User: The target is UPF0102 protein A2390_00830, from Candidatus Liptonbacteria.

Target sequence: MAFHLKIGKLGEELACGYLKESGYKLVERNWGKKFGEIDIIAINTSKILVFVEVKTIKVYAKSFGDNSANLLISPEDNLTKAKLIKLKKICEFYANLHPELVKDAGWRIDLVAVVVNEKKVKVRHYKNIGI

Starting nanobody: QVQLVESGGGLAKPGGSLRLSCVATGTDGGIRVMGWYRQAPGKDRELVAEIYQSGFTNYADSVKGRFTISRDDAKNAVYLQMSDLKSEDTAVYYCNIIRFRLDGFIYHPSDYWGQGTRVTVSS

Computed backbone of the complex, before any changes:
């Protein structure tokens, strides 16, 4: 089965599934303006408004060993400083449009990496990135 | 036990239409990709069309503009509307689904195939 050939189209869907199973309430997906786009907008169990960037990463490592797989998917490897600056701007814009979603606990930006090899898909969730 | 029940195949004339249906039973969800493949005598099985849970679709070049794939997630069903049928569309058509089951931080993919429904296009 060559599911890894399809995973690039599935990364956001799998990230959403992971967030739902983790207790997040999904608010919107693929929200954007000319200057940027937010992949997933959700509210966590503590009522924090969470903006989620999704990255799908294909690895040729034969296993998801703790050291090799973890070292290849750090936030610095998947989100440039320039991209993070742009993401912060669009997230702040959304937060200003929706003060009712922010008032209880504020907001943050997370990265969800969907890491794929030939056998399995592993989800890595990096909370509160770029601060 | 996931089972795929296909229907809608049969005999059609050139220029005619058929609608294939496939319903997945024995699963509550997690079906991320649904699609149709076909195999003509003496040829390899080839993708005809697929549809992702997001709504993204992919079609073989030979059927673009003539076939339309759709899905109904409430019924775990996928449909293939075939129009302007040609003799080269003659094949056994197989339903395929791909499920992903989440266990902690790991998704476990599984794919399932129907037994096939025959489509014959002849004068």
């Amino acid at each position: 089965m060559a599911f890894h050939l399809k995973i690039g189209k599935l990364g956001e869907e799998l990230a959403c599934g992971y967030l739902k199973e983790s207790g997040y309430k999904l608010v919107e997906r693929n929200w954007g303006k000319k200057f940027g786009e937010i992949d997933i907008i959700a509210i966590n169990t503590s009522k924090i408004l969470v903006f989620v960037e999704v990255k799908t990463i294909k690895v040729y490592a034969k296993s998801f060993g703790d050291n090799s797989a973890n070292l290849l998917i750090s936030p610095e490897d998947n989100l440039t400083k320039a991209k993070l600056i742009k993401l912060k701007k669009i997230c702040e814009f959304y937060a200003n449009l929706h003060p009712e979603l922010v008032k209880d606990a504020g907001w943050r930006i997370d990265l969800v990496a969907v890491v794929v090899n030939e056998k399995k898909v592993k989800v890595r969730h990096y909370k509160n990135i770029g601060i | 036990q996931v089972q795929l029940v296909e229907s809608g195949g049969g005999l059609a004339k050139p220029g005619g239409s058929l609608r294939l249906s496939c319903v997945a039973t024995g699963t509550d969800g997690g079906i991320r990709v649904m699609g149709w493949y076909r195999q003509a005598p003496g040829k390899d099985r080839e993708l005809v069309a697929e549809i992702y849970q997001s709504g993204f679709t992919n079609y073989a070049d030979s059927v673009k503009g003539r076939f339309t794939i759709s899905r109904d997630d409430a019924k775990n069903a996928v449909y293939l509307q075939m129009s302007d049928l040609k003799s080269e569309d003659t094949a056994v058509y197989y339903c395929n689904i791909i499920r992903f089951r989440l266990d902690g931080f790991i998704y476990h993919p599984s794919d399932y195939w129907g037994q096939g429904t025959r489509v014959t296009v002849s004068s």

Reply: Every structure and effect here is a computed prediction, unconfirmed by experiment.

User: What do the binder substitutions F105E and P109V do together?

Reply: In CDR3, Phe105 makes a backbone hydrogen bond with target Val123, and Pro109 rests on target Phe3. Predicted affinity is about the same, so the starting design remains the template, the best design so far. Glu105 forms a salt bridge with target Lys122, while Val109 keeps the Phe3 contact and bonds to the backbone of target Lys119. The pose shifts and some hydrophobic contacts are lost, which may offset the gains.

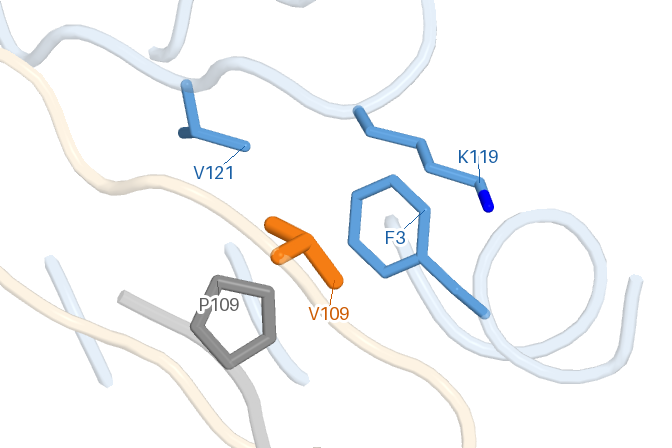
P109V is shown with target Phe3, Lys119 and Val121, with the old side chain gray, the new one orange and target residues blue. The close-ups each come from a single predicted structure, whose polar contacts are dashed; the text counts only contacts that most of the models share.

User: What about F56E?

Reply: Phe56, in CDR2, lies against target Lys9. This variant is expected to be a stronger binder and becomes the template. Glu56 still touches that lysine and adds a salt bridge to it, so charge pairing is the likely benefit.

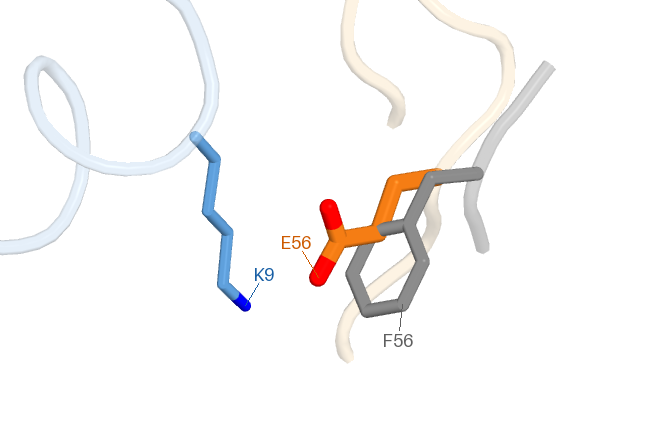
F56E is shown with target Lys9.

User: And G29R with E56F?

Reply: Gly29, in CDR1, has no stable contact with the target, and Glu56 holds the bridge to target Lys9. Predicted affinity rises, making this the template. Arg29 also finds no lasting partner, while the restored Phe56 touches target Lys6 and Lys9. Binder Tyr52 gains a hydrogen bond to the Lys6 backbone, and binder Glu50 loses its salt bridge to that residue. Only G29R now differs from the start, so it accounts for the gain over that design, perhaps indirectly through loop shape.

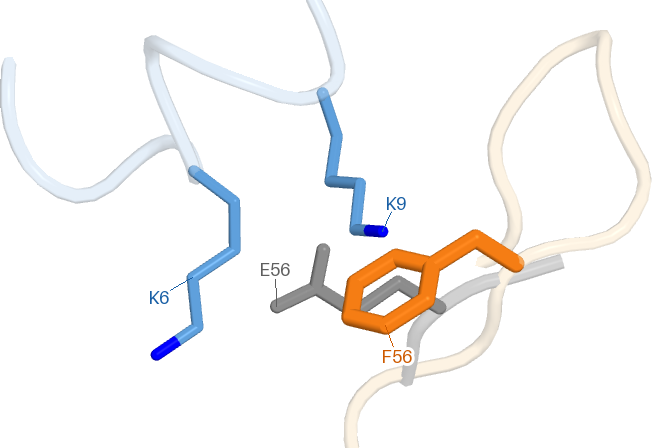
E56F is shown with target Lys6 and Lys9.

User: How do F56Y and F100D fare?

Reply: Phe56 touches target Lys6 and Lys9, and Phe100, in CDR3, sits against target Leu5, Leu10 and Leu14. Predicted affinity falls sharply, and the template stays. The variant cannot be placed reliably on the target. A carboxylate among leucines is plausibly costly, but the two substitutions' effects cannot be separated.

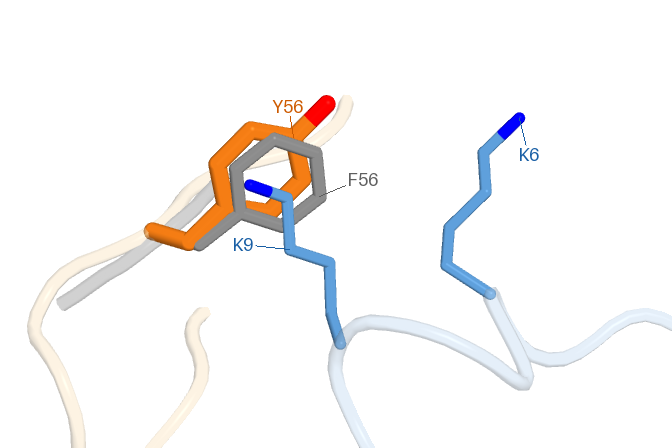
F56Y is overlaid on the template's pose beside target Lys6 and Lys9.

User: What does S54K do?

Reply: Ser54, in CDR2, only grazes target Glu13. The substitution is predicted to be severely damaging and is dropped. No dependable pose emerges. Although lysine could in principle pair with glutamate, its long side chain may not fit here.

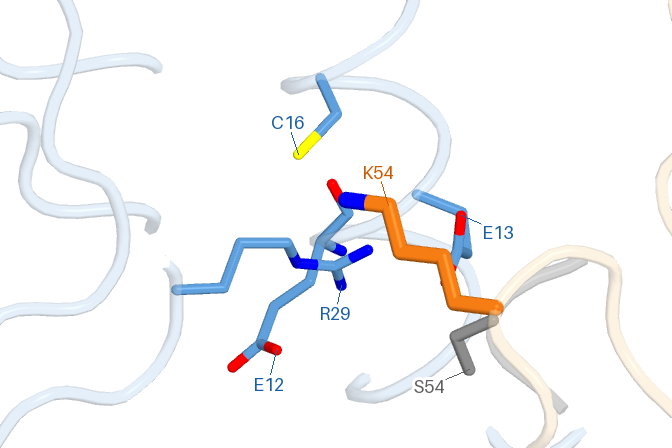
S54K is overlaid on the template's pose beside target Glu12, Glu13, Cys16 and Arg29.

User: And Q53H, next door?

Reply: Gln53 leans on target Glu13. Predicted affinity is much lower, so glutamine stays. His53 hydrogen-bonds to Glu13, and binder Arg32 gains a salt bridge to the same residue. These apparently favorable contacts do not explain the loss.

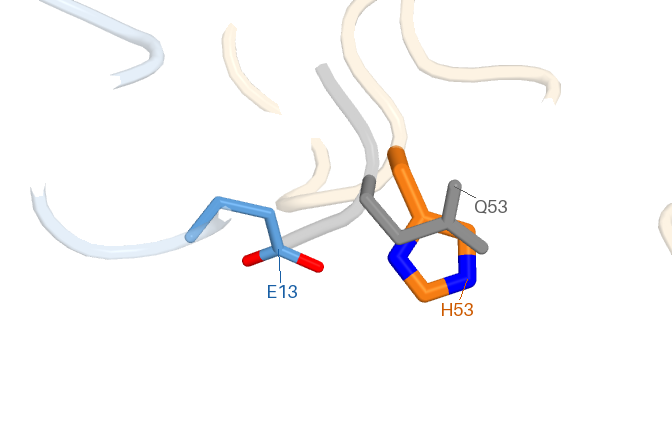
Q53H is shown with target Glu13.

User: What happens with I31K?

Reply: Ile31, in CDR1, contacts target Glu13 and Leu14. The variant is expected to be a far weaker binder and is set aside. Its placement is uncertain, but a long, charged side chain may suit the surface around Leu14 poorly.

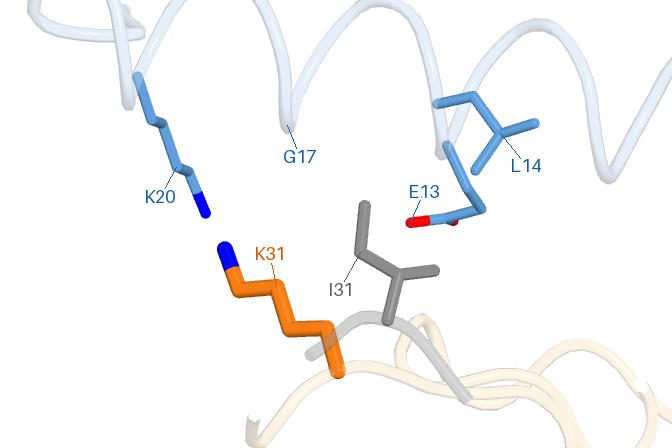
I31K is overlaid on the template's pose beside target Glu13, Leu14, Gly17 and Lys20.

User: How about F100L?

Reply: Phe100 covers target Leu5, Leu10 and Leu14. Predicted affinity falls steeply, so phenylalanine is kept. There is no trustworthy pose to inspect. Since leucine is also hydrophobic, this patch probably needs the reach or broad face of an aromatic ring.

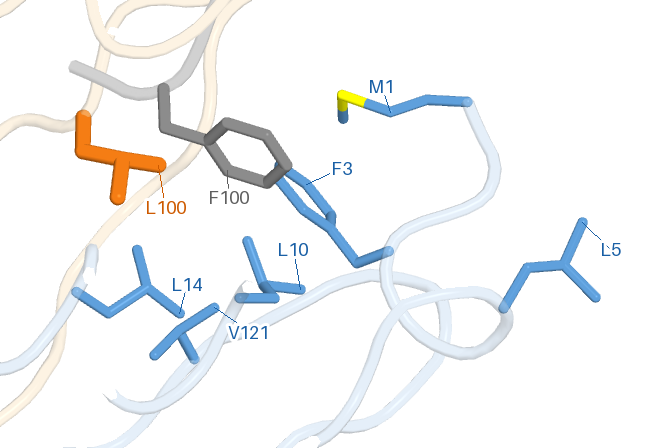
F100L is shown with target Met1, Phe3, Leu5, Leu10, Leu14 and Val121.

User: What about I31N with F100W?

Reply: Ile31 touches target Glu13 and Leu14, beside Phe100 on the leucine patch. The pair is predicted to be tolerated, leaving the template unchanged. Asn31 keeps the Leu14 contact and hydrogen-bonds to the Glu13 backbone. Trp100 stays on target Leu10 and Leu14, trading Leu5 for Val121. This fits a preference for a compact residue at 31 and an aromatic at 100, though one substitution could be compensating for the other.

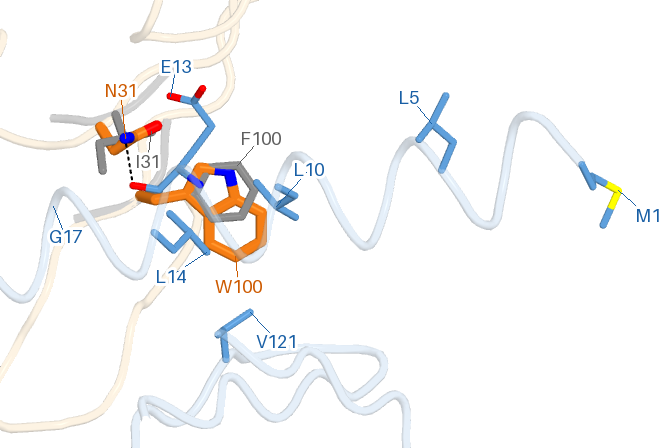
F100W and I31N are shown with target residues including Leu5, Leu10, Glu13, Leu14 and Val121.

User: What does L102V do?

Reply: Leu102, in CDR3, nestles against target Tyr18 and Glu21. Predicted affinity is far lower, and leucine stays. The variant has no reliable binding position. Valine is shorter and branches nearer the backbone, so it may fail to reach this helix or may distort the loop.

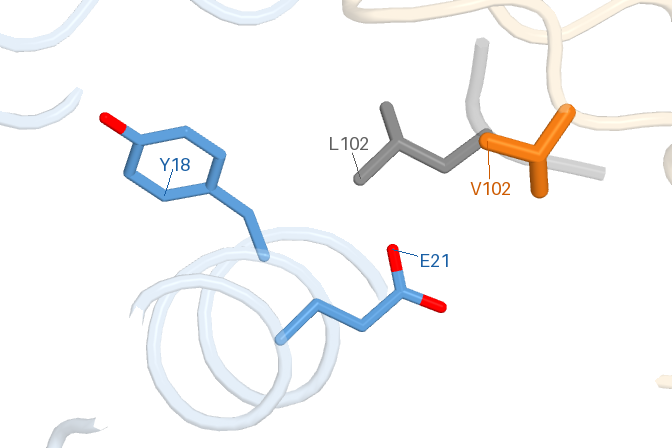
L102V is shown with target Tyr18 and Glu21.

User: And V33M?

Reply: Val33, in CDR1, lightly brushes target Leu5 and Leu10. This variant is expected to be a weaker binder and is not kept. Met33 reaches target Lys6, which regains its salt bridge with binder Glu50 but loses its hydrogen bond to binder Tyr52 and its contact with binder Phe56. The longer side chain may disturb how CDR2 sits.

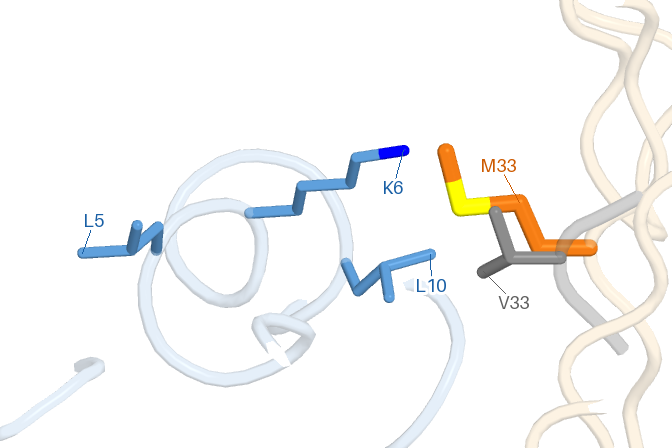
V33M is shown with target Leu5, Lys6 and Leu10.

User: How does F105R fare?

Reply: Phe105 touches target Tyr18 and pairs with the backbone of target Val123. Predicted affinity is essentially unchanged, and the template stays. Arg105 loses the Tyr18 contact but keeps the backbone bond, suggesting that the ring contact is dispensable.

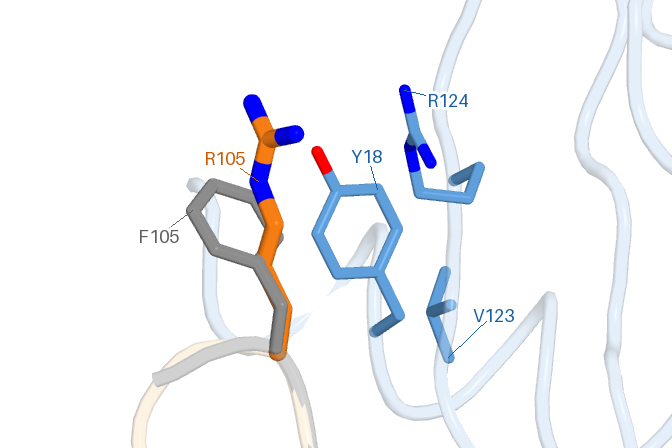
F105R is shown with target Tyr18, Val123 and Arg124.

User: What happens with I31V?

Reply: Ile31 lies against target Glu13 and Leu14. The substitution is predicted to be advantageous and enters the template. Val31 keeps both contacts with one carbon fewer. Binder Tyr52 now touches Glu13 and no longer packs against target Lys6, while binder Gln53 eases off Glu13. The smaller side chain may let CDR2 settle better on the helix.

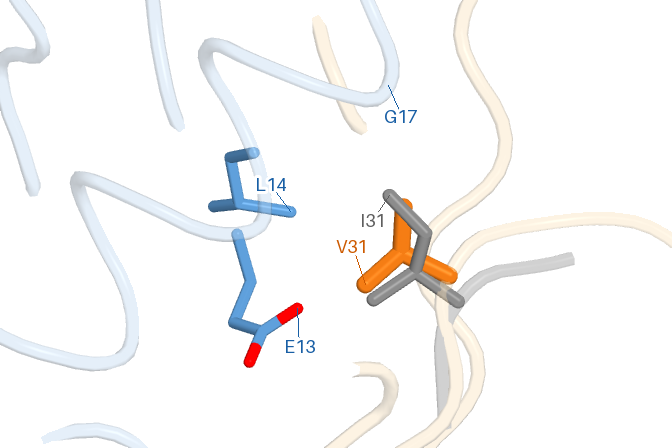
I31V is shown with target Glu13, Leu14 and Gly17.

User: What about F105L?

Reply: Phe105 still rests on target Tyr18 and bonds to the backbone of target Val123. Predicted affinity falls, so phenylalanine remains. Leu105 preserves both interactions, but binder Val31 loses target Glu13 and Leu14, and binder Tyr52 also loses Glu13. Since arginine is tolerated here, the cost may come from these distant changes rather than from losing the ring.

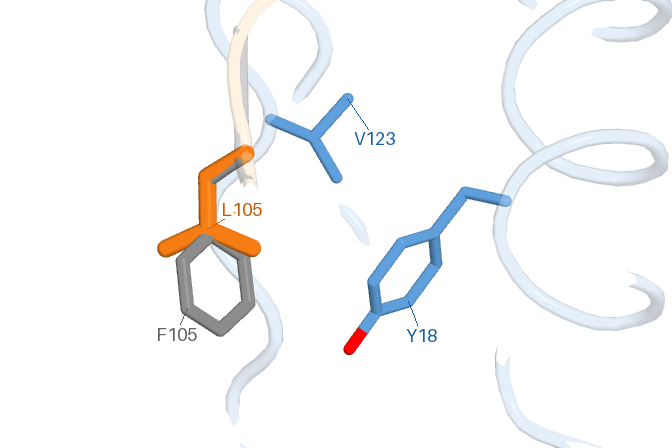
F105L is shown with target Tyr18 and Val123.

User: And Q53D?

Reply: Gln53 now makes only marginal contact with target Glu13. Predicted affinity holds roughly level, and the template is retained. Asp53 puts a negative charge near that glutamate without evident cost, perhaps because water screens the repulsion.

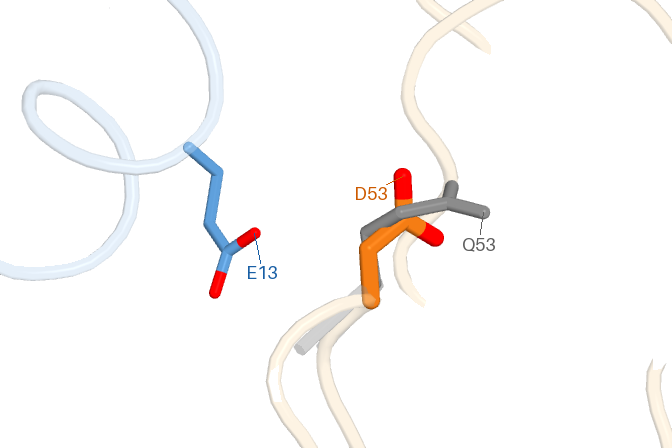
Q53D is shown with target Glu13.

User: Which design is best overall?

Reply: The template carrying G29R and I31V is expected to be a much stronger binder than the start, and its interface is modelled with confidence.

Final sequence: QVQLVESGGGLAKPGGSLRLSCVATGTDRGVRVMGWYRQAPGKDRELVAEIYQSGFTNYADSVKGRFTISRDDAKNAVYLQMSDLKSEDTAVYYCNIIRFRLDGFIYHPSDYWGQGTRVTVSS

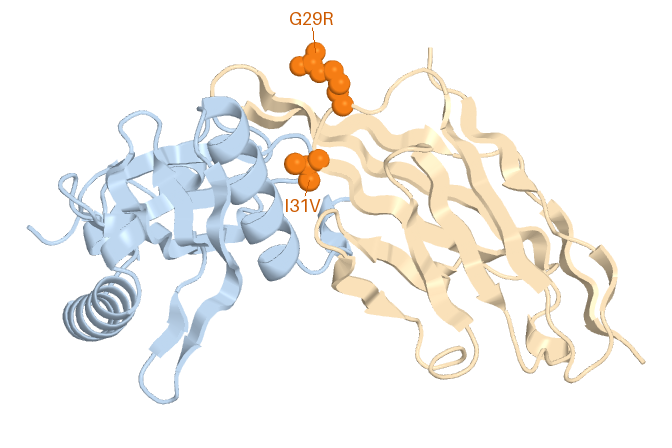
The final complex shows the target in pale blue and the binder in pale orange, with binder Arg29 and Val31 as orange spheres.

User: What does this target want from a binder?

Reply: The predictions favor hydrophobic side chains along its helical face: an aromatic at binder position 100 on target Leu10 and Leu14, leucine at 102 on target Tyr18 and Glu21, and a compact valine at 31 on target Glu13 and Leu14. Arg29 is favored without any stable contact.

Binder residues 105 and 107 pair with the target strand through backbone bonds to Val123 and Val121. Binder Tyr107 and Tyr52 also combine packing with hydrogen bonds, though neither is varied. Small, polar Ser54 hydrogen-bonds to target Glu13, and position 56 meets target Lys9 with phenylalanine or glutamate, the latter preferred in the starting background.

The predictions disfavor lysine at binder position 31 or 54, histidine at 53, methionine at 33, leucine at 100 or 105, and valine at 102. An extra polar contact or a conservative substitution does not guarantee that predicted affinity holds.